Redesigning a three-helix minibinder against a cupin domain protein

The target is a cupin domain-containing protein from the cyanobacterium Kamptonema; cupins are built around a barrel of beta strands. The binder is a 70-residue minibinder made of three helices. Structures and binding changes here are all computed, and none has been observed in an experiment.

Target sequence: MKSLPILEKTAIDSGEIVNVSPSQTLDNHVHASTEYMMVLEGELELAMQNPKIGWWYRKICVSGECYEIRPGWVHHVTNLSGERDAMIQRFYE

Starting design: MKEEAEAILKEIESLIPQLSPKQQRITQQQLDYLKSKFEKAVTGGEEDYRKFMTAATAIRDFIKGLIANQ

Co-folded model of the target and the binder:
């Protein structure tokens, strides 16, 4: 089983705004709390791994929508555009 | 362009106080982001205003959704 990095919560109550460069993938991370991802600009692929069976589920996330990521699910996001920045806000329960 | 952008910023500012304290902190970050894009639009042009309006509209609708689910 691959060892995955555990990201410490640094601003759980305030969230964070993240720029995702063209074609960039933000590294895998996982949280004990529900994570929400608001897409502020652009289009991204969200990949999530079920912790019990190891399968990856993927969805396309569009500007103006907010997506929920379950506790314990390792995930990463990829900016699908080769030309434009994407912007997201992450925040937690 | 500028007037429309200023109007939606004011609308968002009026909506945020209706949220829970935690939601206010999250949406304040969104508002700060919009203010940064607005500053860029003021020194830029029509495309920068269009990008601002797209983001601002999405954020306003998100906040309205939060209020509606209270």
């Amino acid at each position: 089983m691959k060892s995955l990095p555990i990201l410490e919560k640094t601003a759980i109550d305030s969230g964070e705004i993240v720029n995702v460069s063209p074609s960039q993938t933000l590294d895998n991370h996982v949280h004990a709390s529900t994570e929400y991802m608001m897409v502020l600009e652009g289009e991204l692929e969200l990949a999530m791994q079920n912790p019990k069976i190891g399968w990856w589920y993927r969805k396309i996330c569009v500007s103006g929508e907010c997506y929920e990521i379950r506790p314990g699910w390792v995930h990463h996001v990829t900016n699908l555009s080769g030309e434009r920045d994407a912007m997201i806000q992450r925040f937690y329960e | 362009m500028k007037e429309e952008a200023e109007a939606i910023l004011k609308e968002i500012e009026s909506l945020i106080p209706q949220l829970s304290p935690k939601q206010q902190r999250i949406t304040q970050q969104q508002l700060d982001y919009l203010k940064s894009k607005f500053e860029k639009a003021v020194t830029g042009g029509e495309e920068d205003y269009r990008k601002f309006m797209t983001a601002a509209t999405a954020i306003r609708d998100f906040i309205k959704g939060l209020i509606a689910n209270q």

In the modelled complex, helices 2 and 3 of the binder lie against the target, while helix 1 makes no lasting contact. Along helix 2, binder Lys22 hydrogen-bonds to the backbone of target Tyr92, and Arg25 forms a salt bridge with target Asp13. Ile26 covers target Phe91, and its own backbone hydrogen-bonds to target Gln89. Gln29 reaches the backbone of target Ser14 and Gly15 and also bonds to Gln89, which Gln30 shares. Tyr33 lies over target Leu40 and Met87 and hydrogen-bonds to target Glu41, which also pairs with Lys37. On helix 3, Ala58 sits against target Gly64, and Phe62 fills a greasy patch of target Met38, Cys66 and Phe91. Each design below changes two binder residues in the best version so far, called the template.

Design 1. Once Gln29Leu and Gln30Glu are introduced, the binder becomes a much weaker binder, according to the model. The template stays as it was. Both glutamines are on helix 2 and hydrogen-bond to target Gln89, with Gln29 also holding the backbone of target Ser14 and Gly15. The model finds no reliable placement for the variant, so its new contacts are unknown. Leucine's side chain cannot hydrogen-bond, which probably costs something at 29, but the two effects cannot be separated.

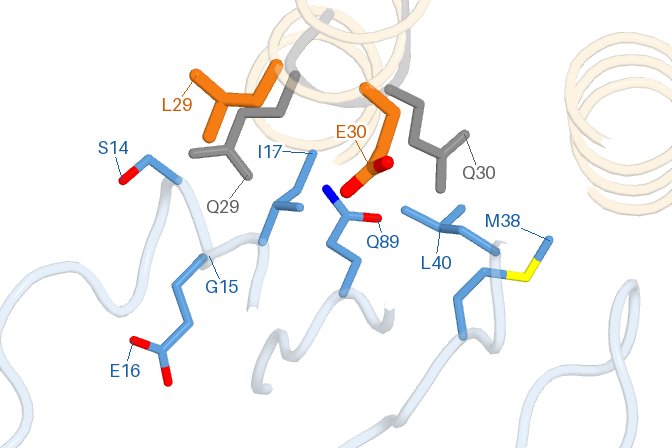
Gln29Leu and Gln30Glu laid onto the earlier design's pose, with the old side chains in gray, the new ones in orange and target residues including Ser14, Gly15 and Gln89 in blue. Throughout, dashed lines are the polar contacts of just the one model drawn; only those that persist from model to model count as bonds in the text.

Design 2. The effect of Arg25Ser and Ile59Leu on predicted binding is strongly negative, and neither is kept. Arg25, on helix 2, pairs with target Asp13; Ile59, on helix 3, only grazes target Leu40. Serine carries no charge to offer Asp13, a likely part of the loss. Ile59Leu swaps one greasy side chain for another of the same size, yet its share is unknown, because the docked arrangement is uncertain.

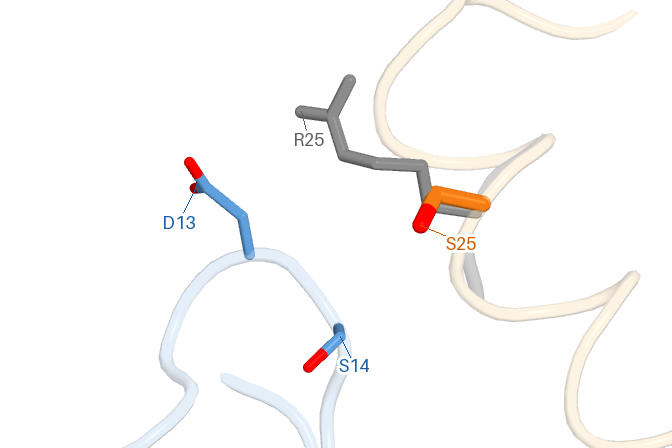
Arg25Ser laid onto the earlier design's pose, beside target Asp13 and Ser14.

Design 3. The binder with Ile26Glu and Tyr33Glu should, by prediction, bind the target far less avidly than the template, which is retained. Both positions are on helix 2 and face nonpolar target surface: Ile26 covers Phe91, and Tyr33 covers Leu40 and Met87. No dependable pose emerges for the variant. The likely reason is that glutamate puts a charge where the target offers mostly greasy side chains.

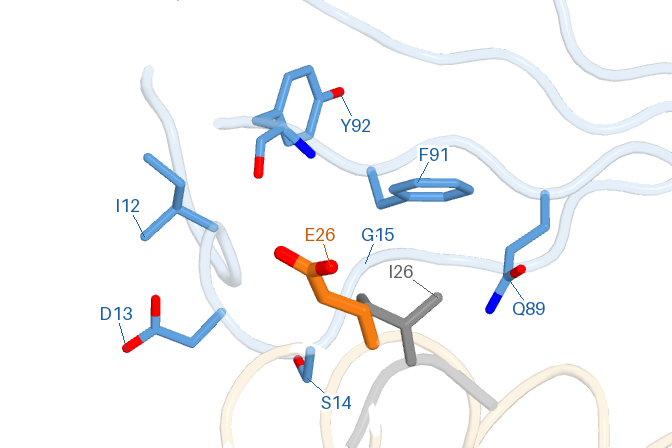
Ile26Glu laid onto the earlier design's pose, near target Ile12, Gln89 and Phe91.

Design 4. Once Gln29Glu and Tyr33Lys are in the sequence, predicted affinity will be much lower, so the template is unchanged. Gln29 gives up its neutral amide for a negative charge, and Tyr33 gives up its aromatic ring for a charged chain. The variant's position on the target is not resolved with confidence. Lysine has the opposite charge to nearby target Glu41, but that apparently does not make up for losing the ring over Leu40 and Met87.

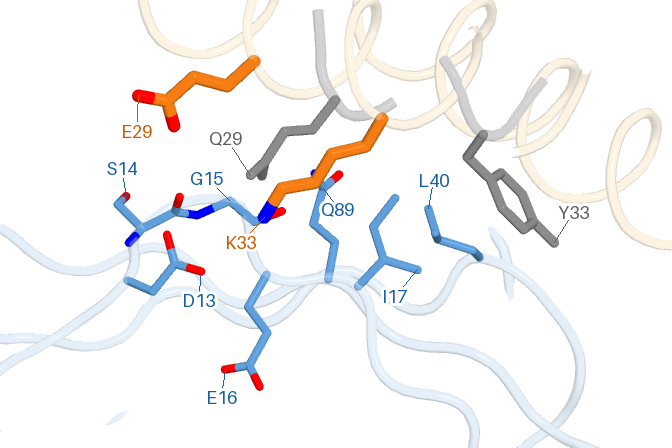
Gln29Glu and Tyr33Lys, with target Gly15, Ile17, Leu40 and Gln89 among the residues drawn.

Design 5. The Leu9Ile and Gln23Ser substitutions boost predicted affinity for the target, and both are carried into the new template. Position 9 is on helix 1 and position 23 near the start of helix 2. Neither side chain has a lasting contact with the target, before or after. The contacts therefore do not explain the gain, and nothing shows which substitution brings it.

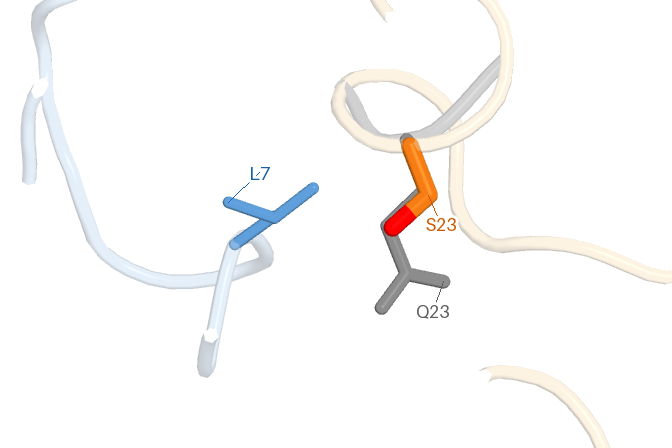
Gln23Ser near target Leu7, with the old binder laid onto the new pose.

Design 6. In terms of predicted binding, Arg25Ile with Gln29Thr is a step backward from the template, which carries on unaltered. On helix 2, Ile25 makes no lasting contact where Arg25 had paired with target Asp13. Thr29 leans on target Ile17 but loses Gln29's hydrogen bonds to target Gln89 and the backbone of Gly15. The plausible cause is the exchange of polar partnerships for one small nonpolar contact, though the two changes are not tested apart.

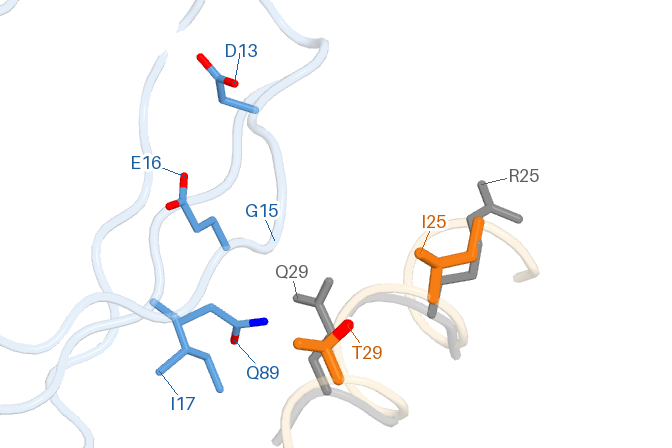
Arg25Ile and Gln29Thr, with target Asp13, Gly15, Ile17 and Gln89 among the residues drawn.

Design 7. Once Ser23Gln and Thr54Arg are introduced, the binder becomes a weaker binder in the prediction, and the template keeps Ser23 and Thr54. Ser23Gln restores the starting residue, again without a lasting contact. On helix 3, Arg54 brushes target Ser63 no more firmly than Thr54 did. Elsewhere, Arg25 loses its salt bridge with target Asp13. That may contribute, but the local contacts say little about the cause.

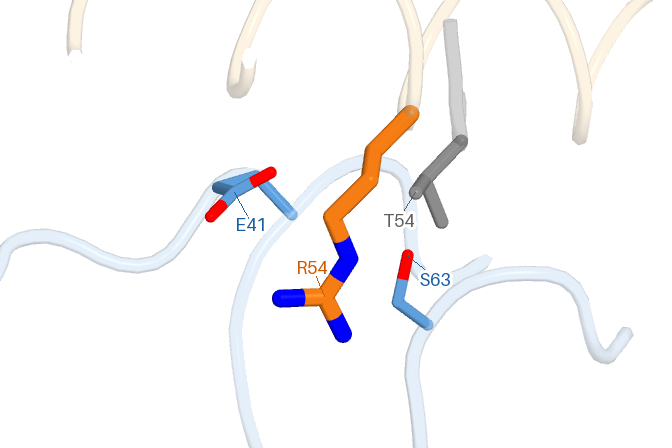
Thr54Arg on the binder, with target Glu41 and Ser63.

Design 8. The effect of Gln30Arg and Leu66Met on predicted binding is strongly negative; both are dropped. Gln30 lies against target Gln89 and hydrogen-bonds to it, while Leu66, near the end of helix 3, has no lasting contact in this template. The variant has no trustworthy docked position. A long, charged arginine may be hard to fit where a neutral side chain meets Gln89, but Leu66Met could also contribute.

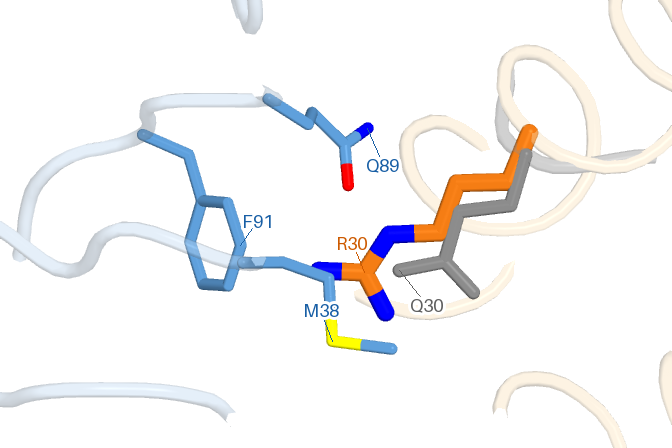
Gln30Arg laid onto the earlier design's pose, with target Met38, Gln89 and Phe91.

Design 9. The binder with Arg50Glu and Gly65Ile should bind the target about as avidly as the template, by prediction, so the template is not replaced. Both positions are on helix 3 and neither meets the target steadily before or after, which fits the small effect. The salt bridge between binder Arg25 and target Asp13 disappears here too, this time without a clear penalty.

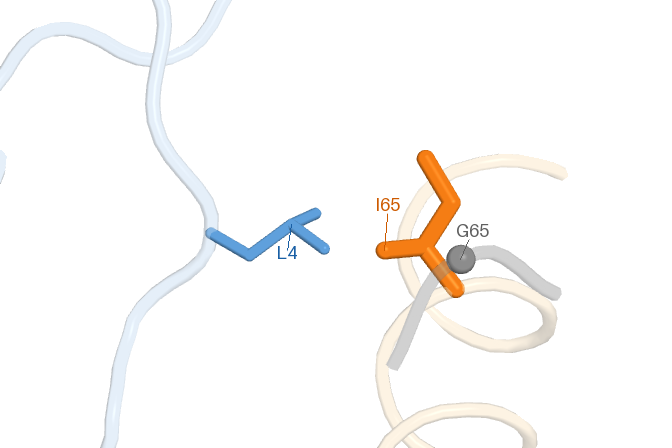
Gly65Ile on the binder, near target Leu4.

Design 10. Once Ser23Asp and Thr54Ile are in the sequence, predicted affinity will be much lower, and the template stands. Ser23 has no lasting contact, and Thr54 just meets target Ser63. Aspartate adds a negative charge on helix 2, while isoleucine removes a hydroxyl on helix 3. With no firm pose for the variant, the contacts cannot say which change matters more.

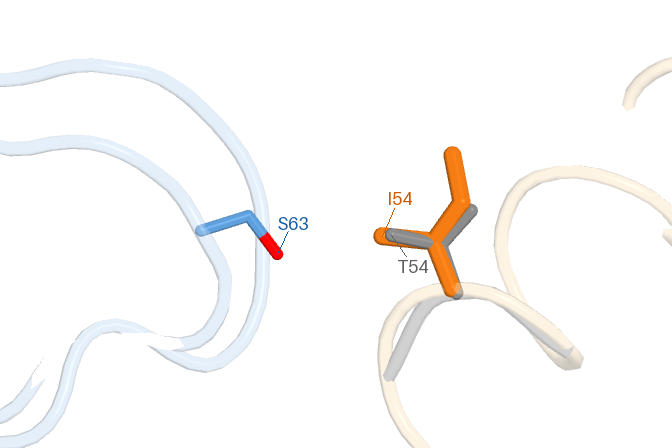
Thr54Ile laid onto the earlier design's pose, beside target Ser63.

Design 11. The Lys22Glu and Asn69Lys substitutions severely compromise predicted affinity for the target, and neither is adopted. Lys22, on helix 2, lies along target Asp13 and hydrogen-bonds to the backbone of target Tyr92. Asn69, near the binder's end, has no lasting contact. Glutamate probably repels Asp13, since both are negative. The variant's pose is unreliable, however, and a contribution from Asn69Lys cannot be excluded.

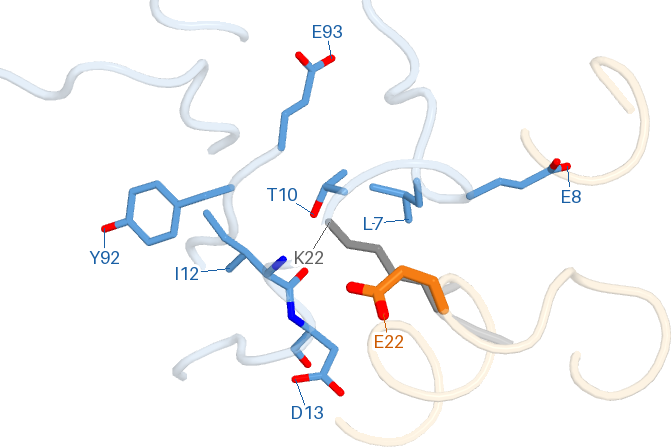
Lys22Glu laid onto the earlier design's pose, with target Glu8, Asp13 and Tyr92 among the residues drawn.

Design 12. In terms of predicted binding, Gln30Ser with Lys51Arg is a large improvement over the template, and both enter the new one. Ser30 keeps the hydrogen bond to target Gln89 with a smaller side chain. On helix 3, Arg51 comes near target Arg84, a pairing of like charges that is unlikely to help by itself. The whole binder also shifts. Lys22 now forms the salt bridge with target Asp13 in place of Arg25, Ser23 hydrogen-bonds to the backbone of target Ile12, and Ile26 reaches Ile12. Lys22 loses its bond to Tyr92, and Ile26 its backbone bond to Gln89. A compact, uncharged residue at 30 may allow this closer fit, but the gain belongs to the pair.

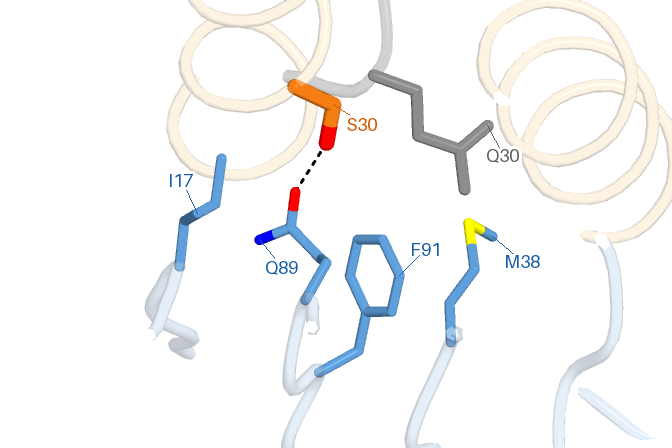
Gln30Ser on the binder, with target Ile17, Met38, Gln89 and Phe91.

Design 13. Once Tyr33Leu and Ala68Asp are introduced, the binder becomes a weaker binder, as modelled, and the template keeps Tyr33. In the shifted pose, Tyr33 spans target Ile17, Leu40 and Met87; Leu33 still covers Ile17 and Met87 but no longer Leu40. Leucine is greasy but smaller and lacks the ring, which probably accounts for some of the loss. Position 68, on helix 3, has no lasting contact either way.

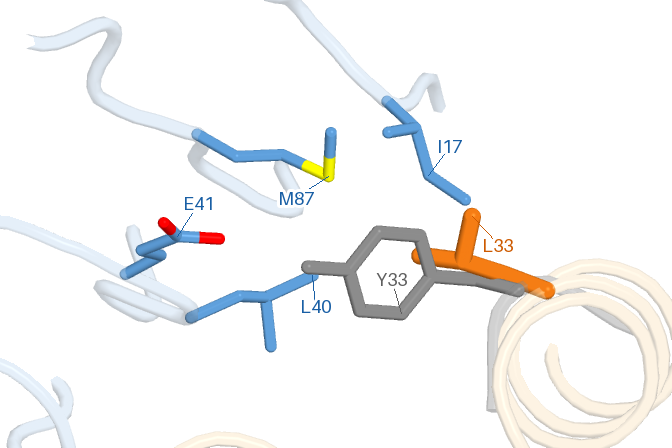
Tyr33Leu on the binder, with target Ile17, Leu40, Glu41 and Met87.

Design 14. The effect of Ser23Leu and Ala55Ser on predicted binding is strongly negative, so both are left out. Leu23 cannot make Ser23's side-chain hydrogen bond to the backbone of target Ile12. On helix 3, Ser55 replaces Ala55's nonpolar contact with target Leu40 by a hydrogen bond to that residue's backbone. Lys22 also loses its salt bridge with Asp13, Ile26 its contact with Ile12, and Ala58 its contact with Met38. Ile26 regains a backbone bond to Gln89, evidently too little to compensate.

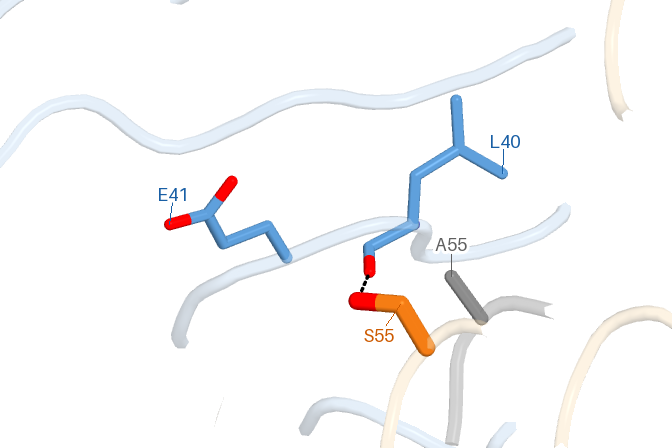
Ala55Ser on the binder, with target Leu40 and Glu41.

Design 15. The binder with Thr27Val and Asp61Val is predicted to bind the target about as avidly as the template, and neither substitution is carried forward. Val27, on helix 2, skims target Phe91 just as Thr27 does, and position 61, on helix 3, stays without a lasting contact. Gln29 gains hydrogen bonds to target Gln89 and to the backbone of Gly15 and Glu16, yet the prediction shows no clear benefit from them.

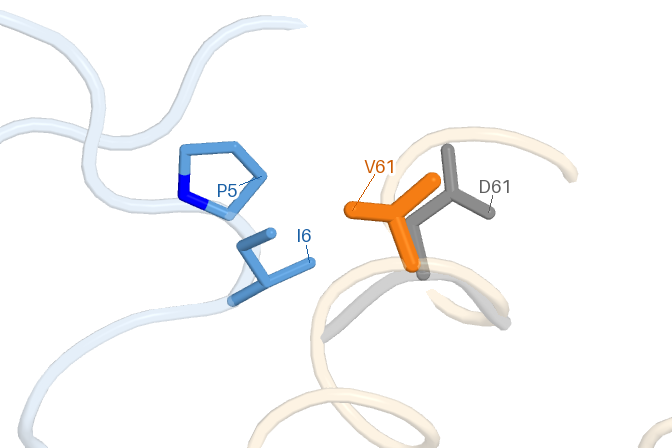
Asp61Val on the binder, near target Pro5 and Ile6.

Design 16. Once Thr27Met and Gly65Val are in the sequence, predicted affinity will be higher, and both join the new template. Met27 lies firmly against target Phe91, which Thr27 only skimmed. Val65, on helix 3, loses Gly65's slight touch on target Ile6. Other contacts go as well: Ser23 with the Ile12 backbone, Ile26 with Gly15, and Phe62 with Tyr36. Methionine's longer nonpolar chain is the likelier source of the gain, although Gly65Val is not tested without it.

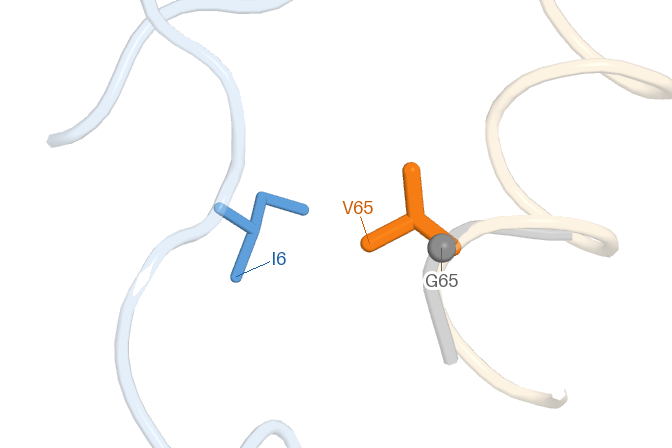
Gly65Val on the binder, beside target Ile6.

Design 17. The Tyr33Arg and Arg51Gln substitutions badly compromise predicted affinity for the target; the template keeps Tyr33 and Arg51. Arg33 still lies along target Ile17 and Met87 but leaves Leu40. Gln51 removes the like-charge approach to target Arg84 and grazes Leu40 and Glu41. Lys37 even regains its salt bridge with Glu41, and Ile59 reaches Met38. The loss probably reflects the missing aromatic ring at 33, though position 51 changes at the same time.

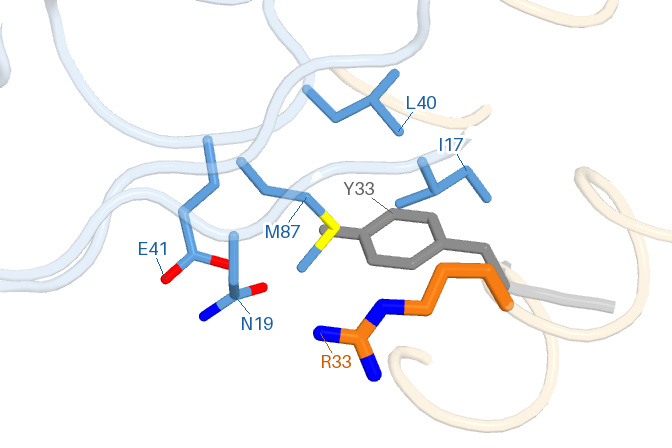
Tyr33Arg on the binder, with target Ile17, Leu40, Glu41 and Met87 among the residues drawn.

Design 18. In terms of predicted binding, Met27Ala with Leu66Phe is a large step backward from the template, which is kept. Ala27 is too short to hold target Phe91. Phe66 trades Leu66's contact with target Thr10 for Leu7 and Phe91 while still touching Ile12. Binder Ile26 and Phe62 both let go of Ile12. The lost methionine contact is a probable contributor, but the bulkier ring at 66 may be another.

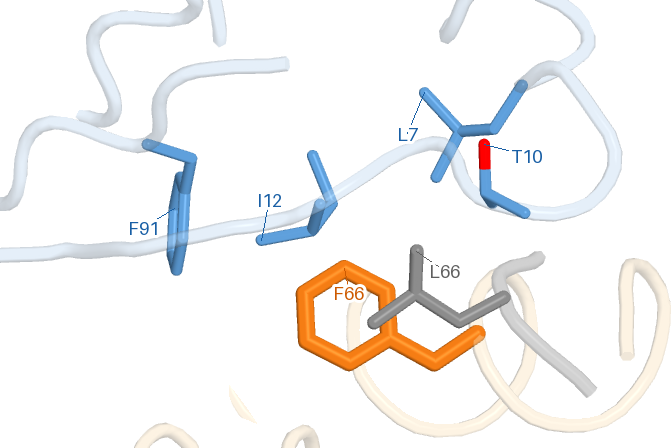
Leu66Phe on the binder, with target Leu7, Thr10, Ile12 and Phe91.

Design 19. Once Ser23Lys and Ala58Gln are introduced, the binder becomes a much weaker binder in the model's estimate, and the template survives intact. Lys23 lies along target Thr10 and Ile12. Gln58, on helix 3, keeps Ala58's contacts with Met38 and Gly64, adds Leu4, and hydrogen-bonds to the backbone of target Glu65. Phe62 also gains Leu4 and Leu7. These added contacts do not explain the loss.

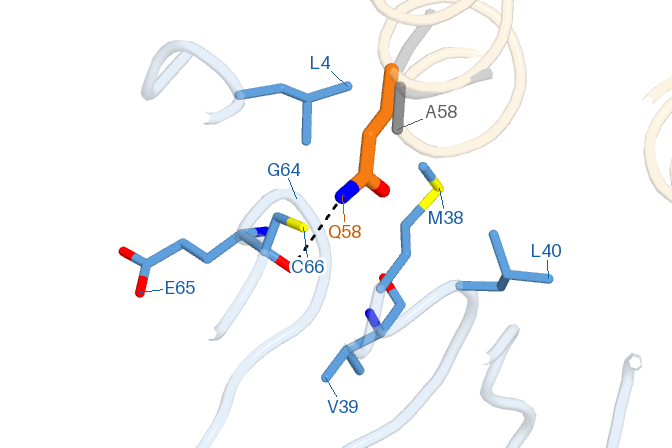
Ala58Gln on the binder, with target Leu4, Met38, Gly64 and Glu65 among the residues drawn.

The best design overall is the template set by design 16. It carries Leu9Ile, Gln23Ser, Thr27Met, Gln30Ser, Lys51Arg and Gly65Val, and it is predicted to bind far better than the starting design.

Final design: MKEEAEAIIKEIESLIPQLSPKSQRIMQQSLDYLKSKFEKAVTGGEEDYRRFMTAATAIRDFIKVLIANQ

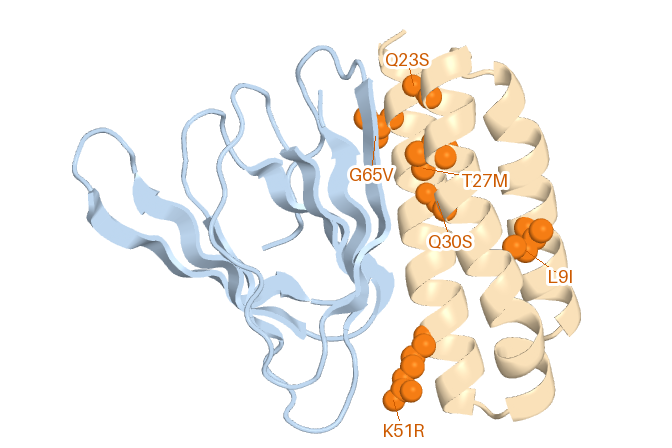
The whole final complex, with the target in pale blue, the binder in pale orange and the side chains that differ from the start as orange spheres.

What this target wants from a binder

The predictions favor a mostly nonpolar face on helices 2 and 3, edged with a few well-placed polar groups. On helix 2, position 33 has the most consistent record: glutamate, lysine, leucine and arginine all accompany losses, so keep the tyrosine over target Ile17, Leu40 and Met87. Position 26 suits a greasy residue against Ile12 and Phe91, and position 27 a long one such as methionine against Phe91. Position 30 favors a small, neutral, polar serine facing Gln89; the charged residues tried there go with large losses. Position 22 should stay positive to face Asp13. Arg25's own bridge to Asp13 seems dispensable once Lys22 takes over that partner.

On helix 3, Ala55 and Ala58 sit close to the target, and the larger or more polar residues tried there do badly, so small and nonpolar is the safer choice. Ile59, Phe62 and Leu66 supply the greasy contacts, with Phe62 reaching Ile12, Met38, Cys66 and Phe91; Phe62 is never varied, so its importance is inferred from its contacts alone. Thr54 against Ser63 is best left alone, as is Ser23, where every replacement tried comes with a loss. Arg51 near target Arg84 looks unfavorable on charge, but the one attempt to remove it also changes Tyr33, so the question stays open.

Above all, avoid placing charge on the greasy patches, and do not judge a substitution by added contacts alone. Most of these lessons come from paired substitutions, so they are leanings to test one residue at a time.